Our target is thymidylate synthase from an unclassified Mucilaginibacter, possibly just one domain of it, and our binder is a nanobody.

Target sequence: MPNSTPQVFNPDTIIQRNESRFLASQLGTETVMMDMDSGDYLGINSVASDMWALLEQPIKVETLIKNMVEMYDVSEEVCRAEVDAFLPKMFAQNMLIVKDAA

Starting nanobody: QVQLVESGGGLVQAGGSLRLSCAASRSTFDFDVMGWYRQAPGKQRELVADITSGGRTNYADSVKGRFTIARDNAKNTAYLQMNSLKPEDTAVYYCNAAMGFRFGFSLWGQGTQVTVSS

Backbone model:
Amino acid sequence: MPNSTPQVFNPDTIIQRNESRFLASQLGTETVMMDMDSGDYLGINSVASDMWALLEQPIKVETLIKNMVEMYDVSEEVCRAEVDAFLPKMFAQNMLIVKDAA
Amino acid sequence: QVQLVESGGGLVQAGGSLRLSCAASRSTFDFDVMGWYRQAPGKQRELVADITSGGRTNYADSVKGRFTIARDNAKNTAYLQMNSLKPEDTAVYYCNAAMGFRFGFSLWGQGTQVTVSS
Repeated sequence: MPNSTPQVFNPDTIIQRNESRFLASQLGTETVMMDMDSGDYLGINSVASDMWALLEQPIKVETLIKNMVEMYDVSEEVCRAEVDAFLPKMFAQNMLIVKDAA
Repeated sequence: QVQLVESGGGLVQAGGSLRLSCAASRSTFDFDVMGWYRQAPGKQRELVADITSGGRTNYADSVKGRFTIARDNAKNTAYLQMNSLKPEDTAVYYCNAAMGFRFGFSLWGQGTQVTVSS
């Protein structure tokens, strides 16, 4: 069982969606995804789908937050809190690649 | 990674009962809603029942009074007691567990077959 240190997402951390692991399909504004290793399905709503799209190329967490703030006309403080809470869940489900993890 | 594992499906005579279970393996996720959907051949997937972490339940009209959903938050497990089963209840039953406020996130089980013979 993994007993590793939890992944920390600093503003300078560079992340990208784990594209090769998931077969994703848009269903309206939402995304249905199959983990090709496990065969499991997961779904993400329209807001999370927009984030998934922004993660197509490597991006700093800070830049991701700024892009989401602009898209949704929400305060940076609220957006940061929500992104910071969501990224670990994505990582736990193998949805993210961390580019500058040492 | 978190997975949803269903159990309890099978073949049963009409009028019989089954109890489905859905456990989230090794999860620290606090799912806001857990529930069951079903899909019969040639039909769309439909909600059967769901239950919030606070215990509020919702049922499809076709199962009210026959099915009861419950959850054990400490075990991250949901249960569907299915009584007075009918052939039209035949379907693959899928567990779903959802969480998130602005960023909505849900997991699906692989499904368990329920077959009700006349």

Every effect on binding that I describe comes from a computed interface score, and the structures are modelled too; nothing here is measured. Residues are numbered sequentially along each chain.

The first variant carries two mutations in the nanobody: Arg26→Tyr in the first binding loop, CDR1, and Leu107→Gly near the end of the third, CDR3. In the parent, which for now is the starting design, Arg26 has no steady contact with the target, while Leu107 packs against the target's Leu42. According to the prediction, this pair makes the binder much worse at holding the target. The model gives no trustworthy placement, so there are no new contacts to read. Glycine has no side chain to replace leucine's greasy one, which may contribute, but the two mutations aren't separated. The parent stays as it is.

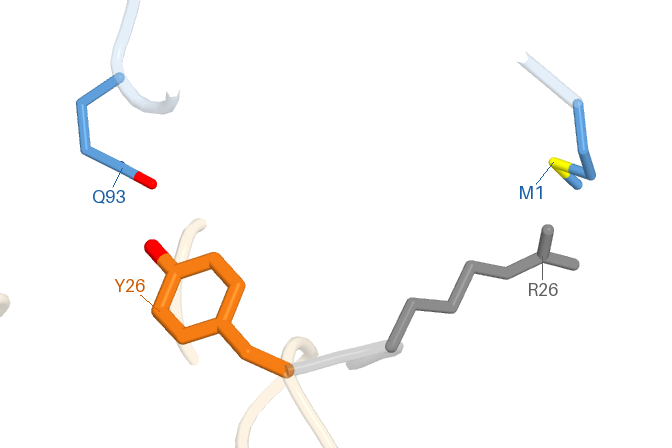
Close-up of Arg26→Tyr, laid onto the earlier design's pose, with the old side chain gray, the new one orange and the target's Met1 and Gln93 blue. Throughout, dashed lines are the polar contacts of just the one model drawn; the text goes by what most predictions agree on, which may be fewer bonds.

Next, Arg26→Met comes together with Phe105→Leu. Arg26 we've met. Phe105 sits in CDR3 and packs on the target's Leu42, Phe86 and Gln93. Following these mutations, the target is predicted to be bound better than by the parent. Met26 still has no steady contact. Leu105 keeps Leu42 and Phe86 but gives up Gln93, which the binder's Leu107 now picks up. Leucine is smaller than phenylalanine yet still greasy, so it plausibly suits this spot, though the pair leaves the credit open. Both mutations carry forward into the new parent.

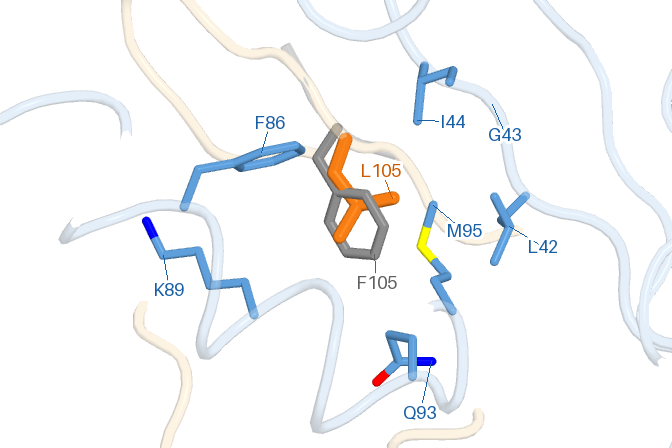
Close-up of Phe105→Leu, with the target's Leu42, Gly43, Ile44, Phe86, Lys89, Gln93 and Met95.

Now Phe103→Met and Leu107→Val, both in CDR3. Phe103 has the broadest set of contacts in the binder: the target's Val47, Ala48, Met51, Met68, Glu82, Val83 and Phe86. Leu107 packs on Leu42 and Gln93. Judged against the parent, this pair confers diminished binding, again as a prediction. Met103 keeps everything except Met68, and Val107 keeps only Leu42. Phe29 and Leu105 of the binder even gain contacts. Valine is shorter than leucine, which fits the loss of Gln93, but the contacts don't settle the overall result. We keep the parent.

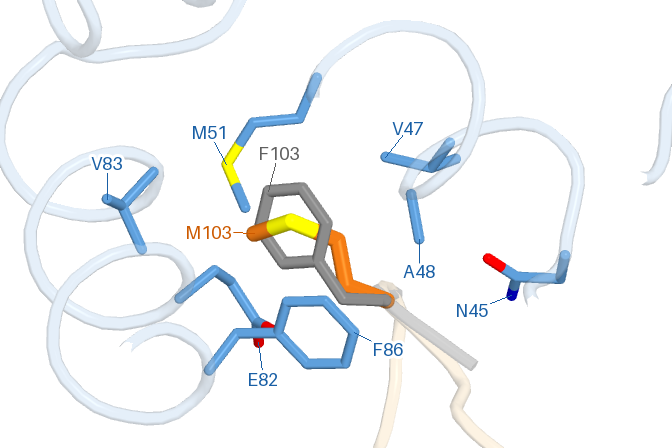
Close-up of Phe103→Met, with the target's Asn45, Val47, Ala48, Met51, Glu82, Val83 and Phe86.

The next variant combines Met99→Ser with Arg102→Gln, again in CDR3. Met99 packs on the target's Lys89. Arg102 forms a salt bridge with Glu82, packs on it, and uses its own backbone to hydrogen-bond Asn45. Carrying these mutations, the binder is expected to attach less firmly. Ser99 now hydrogen-bonds Lys89, and Gln102 keeps the backbone bond and the packing. What disappears is the salt bridge: glutamine has no charge to offer Glu82, which may be part of the cost. The parent is unchanged.

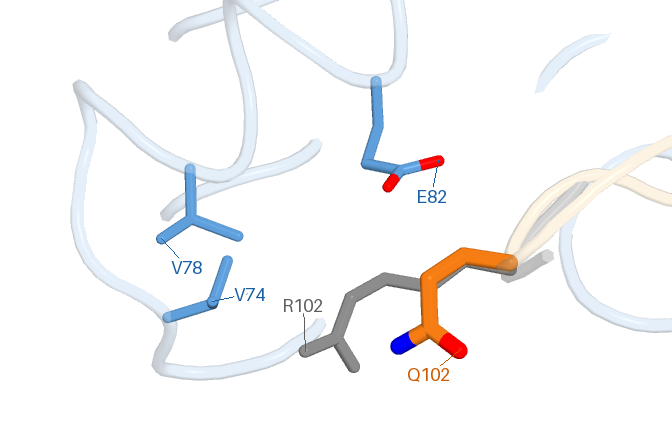
Close-up of Arg102→Gln, with the target's Val74, Val78 and Glu82.

Here position 102 changes again, Arg102→Lys, alongside Phe103→Leu. The old residues are the ones just described: arginine paired with Glu82, and phenylalanine spread across the greasy patch from Val47 to Phe86. According to the prediction, the two mutations make the binder worse at holding the target. Lys102 still packs on Glu82, and its backbone now bonds both Asn45 and Glu82, but no salt bridge is modelled. Leu103 loses only Met68. Lysine keeps the positive charge, so charge alone doesn't explain the result, and the contacts don't say which mutation matters. The parent remains.

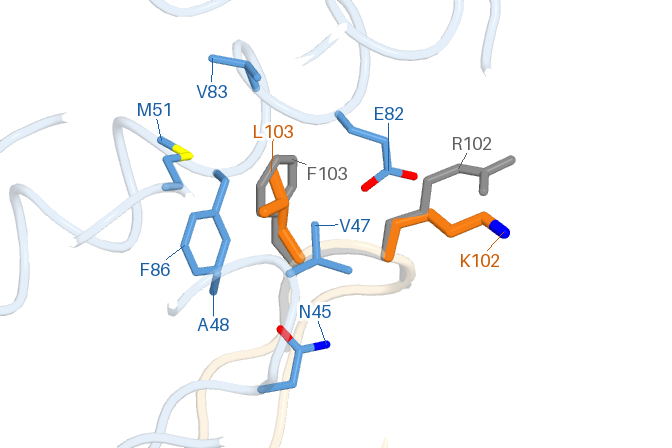
Close-up of Phe103→Leu and Arg102→Lys, with the target's Asn45, Val47, Ala48, Met51, Glu82, Val83 and Phe86.

Now take Met99→Glu with Leu105→Asn. Met99 lies against the target's Lys89, and Leu105 against Leu42 and Phe86. Following these mutations, the target is predicted to be bound much worse than by the parent. The modelled pose can't be relied on, so no new contacts can be described. An acid near Lys89 looks reasonable on charge. A polar asparagine facing Leu42 and Phe86 looks less so, and may be the larger problem, though nothing here isolates it. The parent carries on.

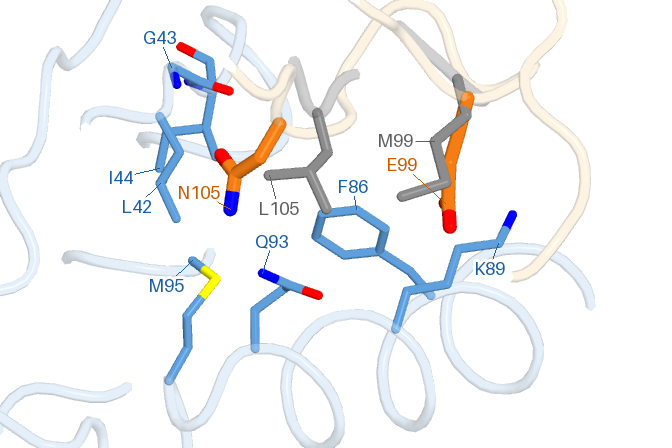
Close-up of Leu105→Asn and Met99→Glu, laid onto the earlier design's pose, with the target's Leu42, Gly43, Ile44, Phe86, Lys89, Gln93 and Met95.

Next come Phe101→Thr and Leu107→Phe, also in CDR3. Phe101 makes only slight contact with the target's Asn45 and Glu82, whereas Leu107 packs on Leu42 and Gln93. Judged against the parent, the pair confers diminished binding, by prediction. Thr101 just grazes Glu82, and Phe107 holds the same two residues as leucine did. Elsewhere, the binder's Gln3 loses its hydrogen bond to the target's Asp40, and Leu105 loses Leu42. Phenylalanine is bulkier than leucine, so it may disturb its surroundings, but that's only a guess. The parent stays.

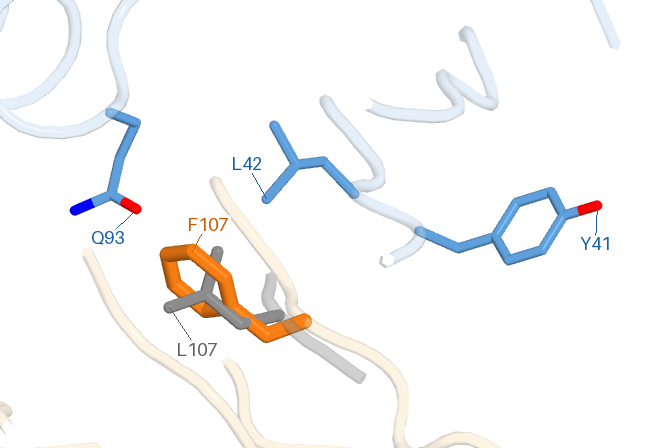
Close-up of Leu107→Phe, with the target's Tyr41, Leu42 and Gln93.

This variant changes two neighbors, Leu105→Ser and Ser106→Leu. Leu105 covers the target's Leu42 and Phe86, while Ser106 pairs backbone to backbone with Gly43. Carrying both mutations, the binder is predicted to attach far less firmly. Once more the model offers no dependable pose. In effect, greasy and polar side chains have traded places, and serine is a poor match for Leu42 and Phe86. That's a likely reason, but the contribution of Leu106 can't be separated. No change to the parent.

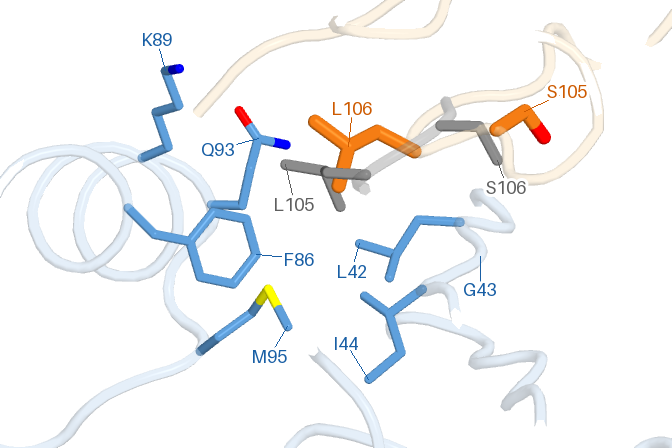
Close-up of Leu105→Ser and Ser106→Leu, laid onto the earlier design's pose, with the target's Leu42, Gly43, Ile44, Phe86, Lys89, Gln93 and Met95.

One step along the loop, we have Gly104→Arg with Leu105→Gly. Gly104 hydrogen-bonds the target's Asn45 through its backbone, and Leu105 does its usual greasy packing. According to the prediction, these mutations make the binder much worse at holding the target. The pose is too uncertain to interpret. Arginine puts a large charged side chain where there was none, and glycine removes leucine's packing surface; either could hurt. The parent is retained.

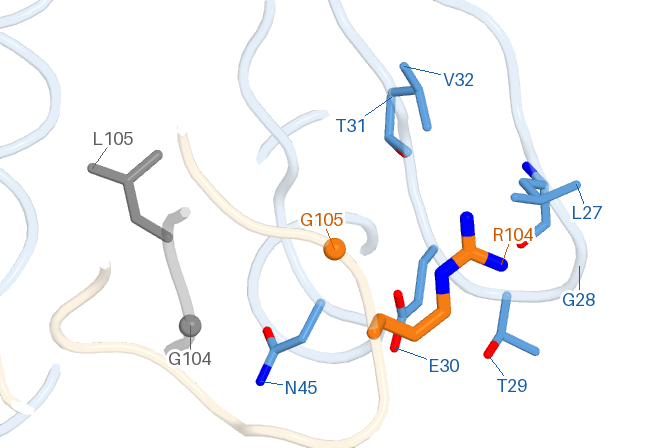
Close-up of Leu105→Gly and Gly104→Arg, laid onto the earlier design's pose, with the target's Leu27, Gly28, Thr29, Glu30, Thr31, Val32 and Asn45.

Now Phe103→Leu returns, this time with Arg102→Phe. Arg102 still has its salt bridge to the target's Glu82, and Phe103 its wide greasy contact. Following these mutations, the target is predicted to be bound better than by the parent. Phe102 gives up the salt bridge but packs on Val47, Tyr72 and Glu82, and keeps the backbone bond to Asn45. Leu103 again loses only Met68, and Leu107 loses Leu42. Since Lys102 with the same Leu103 was predicted worse, phenylalanine looks better than lysine here, probably through its greasy, aromatic surface. Both mutations join the parent.

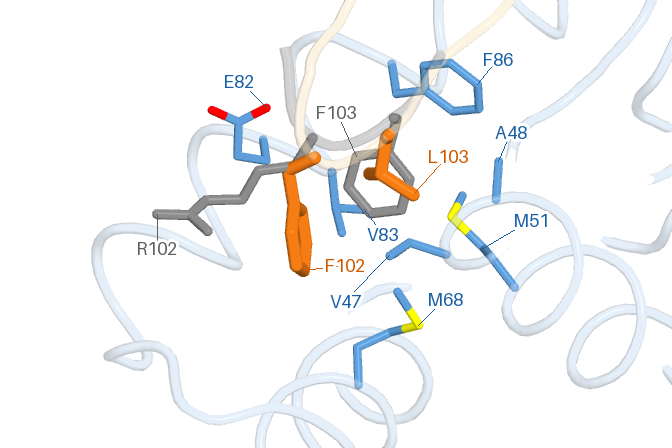
Close-up of Phe103→Leu and Arg102→Phe, with the target's Val47, Ala48, Met51, Met68, Glu82, Val83 and Phe86.

Back to CDR1 for Phe29→Val, combined with Phe101→Leu in CDR3. Phe29 packs on the target's Lys89, Ala92 and Gln93, and Phe101 hydrogen-bonds Asn45 through its backbone. Judged against the parent, the pair confers diminished binding, as a prediction. Val29 has no steady contact left, while Leu101 keeps the backbone bond. Leu105 and Leu107 each gain a contact, with Lys89 and Leu42. Valine is much smaller than phenylalanine, so the lost packing at 29 is a plausible cause. The parent holds.

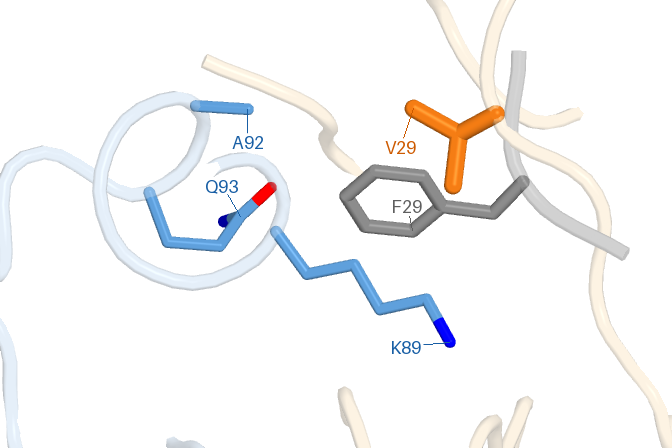
Close-up of Phe29→Val, with the target's Lys89, Ala92 and Gln93.

The next two mutations are Met99→Asp and Phe102→Met. Met99 packs on the target's Lys89; Phe102 packs on Val47, Tyr72 and Glu82. Carrying them, the binder is expected to attach less firmly. Asp99 does form a salt bridge with Lys89, and Met102 keeps its backbone bond to Asn45 but loses Tyr72. Phe29 also loses Ala92, and Leu105 swaps Leu42 for Ile44. Methionine lacks an aromatic ring, which may explain the missing Tyr72 contact. The new salt bridge evidently isn't enough in the prediction. The parent stands.

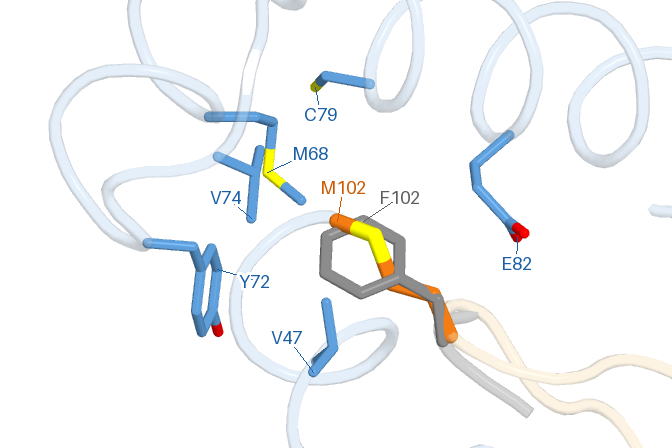
Close-up of Phe102→Met, with the target's Val47, Met68, Tyr72, Val74, Cys79 and Glu82.

Now Met99→Trp with Ser106→Asn. Met99 touches the target's Lys89, and Ser106 pairs with Gly43 backbone to backbone. According to the prediction, this pair makes the binder better at holding the target. Trp99 packs on Gln93 as well as Lys89. Asn106 keeps the backbone pairing, adds a side-chain hydrogen bond to Gly43's backbone, and packs there too. Phe29 trades Ala92 and Gln93 for Pro88. Tryptophan's size and asparagine's polar side chain fit these gains, but the two aren't separated. Both go into the parent.

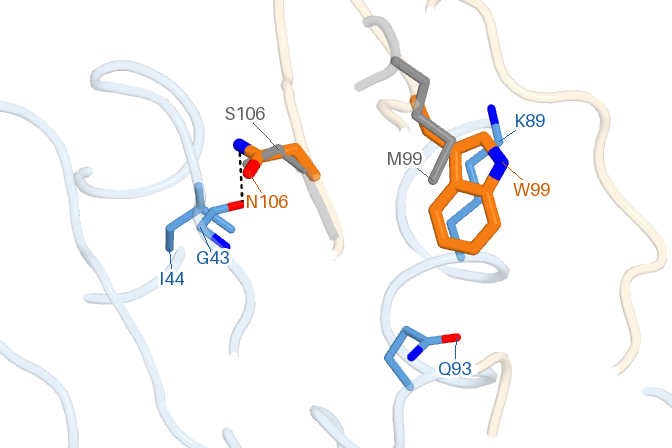
Close-up of Ser106→Asn and Met99→Trp, with the target's Gly43, Ile44, Lys89 and Gln93.

Here Phe102→Arg restores the original residue, and Leu103→Gly comes with it. Phe102 packs on the target's Val47, Tyr72 and Glu82, and Leu103 on Val47, Ala48, Met51, Glu82, Val83 and Phe86. Following these mutations, the target is predicted to be bound much worse than by the parent. No reliable pose emerges. Arginine served at 102 in earlier parents, so losing leucine's whole side chain at 103 is the likelier trouble, though not a proven one. The parent is kept.

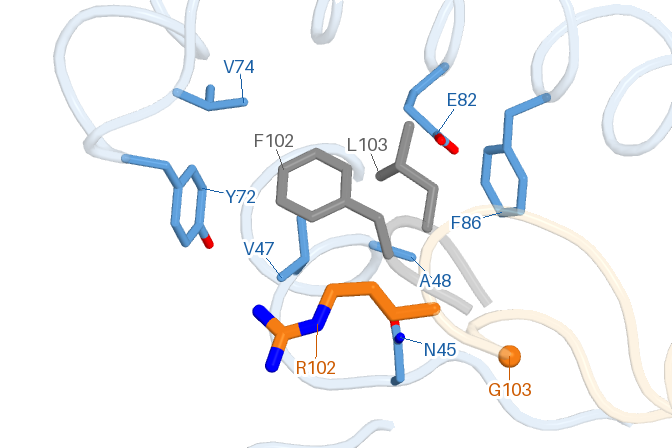
Close-up of Leu103→Gly and Phe102→Arg, laid onto the earlier design's pose, with the target's Asn45, Val47, Ala48, Tyr72, Val74, Glu82 and Phe86.

Next, Leu105→Ser reappears, now with Asn106→His. Leu105 packs on the target's Leu42, Ile44, Phe86, Lys89 and Met95, and Asn106 bonds Gly43 through both backbone and side chain. Judged against the parent, the pair confers strongly diminished binding in the prediction. This time there are contacts to read. Ser105 hydrogen-bonds Gly43's backbone but packs only on Phe86. His106 keeps the backbone pairing and gains a hydrogen bond to Glu30. Serine is small and polar, so the lost greasy packing is a reasonable suspect. The parent remains.

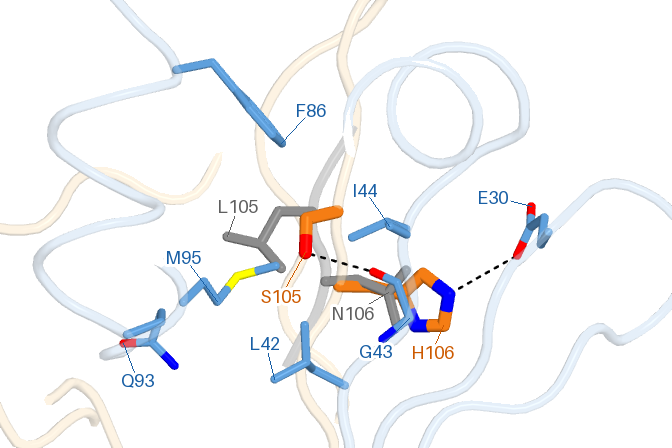
Close-up of Leu105→Ser and Asn106→His, with the target's Glu30, Leu42, Gly43, Ile44, Phe86, Gln93 and Met95.

Then Trp99→Phe with Leu103→Phe. Trp99 packs on the target's Lys89 and Gln93; Leu103 has its broad greasy contact. Carrying these, the binder is predicted to attach less firmly. Phe99 swaps Gln93 for Phe86, and Phe103 regains Met68. Leu105, however, loses Leu42 and Lys89. Phenylalanine is smaller than tryptophan, which may matter at 99, but the contacts don't decide between the two mutations. The parent is unchanged.

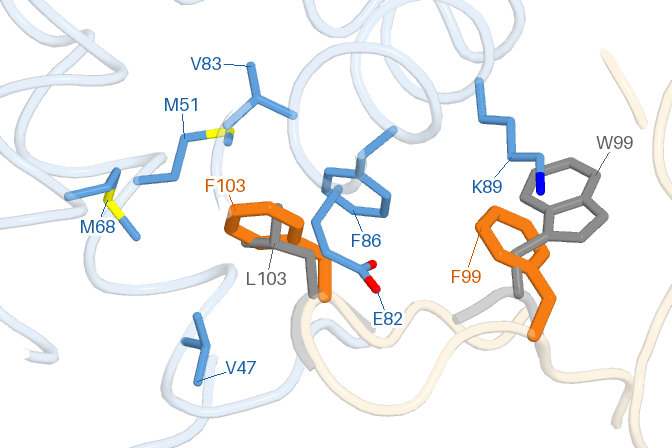
Close-up of Leu103→Phe and Trp99→Phe, with the target's Val47, Met51, Met68, Glu82, Val83, Phe86 and Lys89.

That was the last variant, so the overall best is the parent we've just kept: the start plus Arg26→Met, Met99→Trp, Arg102→Phe, Phe103→Leu, Phe105→Leu and Ser106→Asn. It's predicted to bind far better than the starting design, with a confidently modelled interface.

Final nanobody: QVQLVESGGGLVQAGGSLRLSCAASMSTFDFDVMGWYRQAPGKQRELVADITSGGRTNYADSVKGRFTIARDNAKNTAYLQMNSLKPEDTAVYYCNAAWGFFLGLNLWGQGTQVTVSS

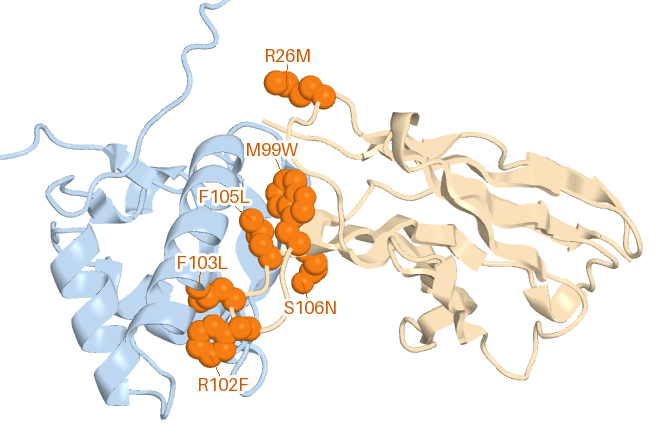
The whole final complex, with the target pale blue, the binder pale orange and the side chains that differ from the start shown as orange spheres.

So what does this target want from a binder? The predictions favor a greasy CDR3. At 105, leucine facing Leu42, Ile44 and Phe86 looks best; asparagine, glycine and serine all come with large predicted losses, though always alongside another mutation. At 103, a sizeable greasy side chain covers the patch from Val47 to Phe86. Leucine works well beside Phe102, and glycine is one to avoid. At 102, phenylalanine is favored over lysine, our cleanest comparison, since Leu103 is present both times.

At 99, large and aromatic tryptophan is favored beside Lys89 and Gln93. Serine, the two acids and phenylalanine all appear in weaker variants, so a salt bridge to Lys89 is no guarantee. At 106, asparagine suits Gly43, whereas leucine and histidine appear in much weaker pairs. Keep leucine at 107, glycine at 104 and phenylalanine at 29, remembering that each was tested only in company. Position 26 has no steady contact, so its role stays open.

Finally, the framework's Gln1, Val2, Gln3 and Trp108 hydrogen-bond the target throughout the final model. They were never varied, so the sensible course is to leave them alone. Above all, avoid putting small or polar side chains where the target offers a greasy surface.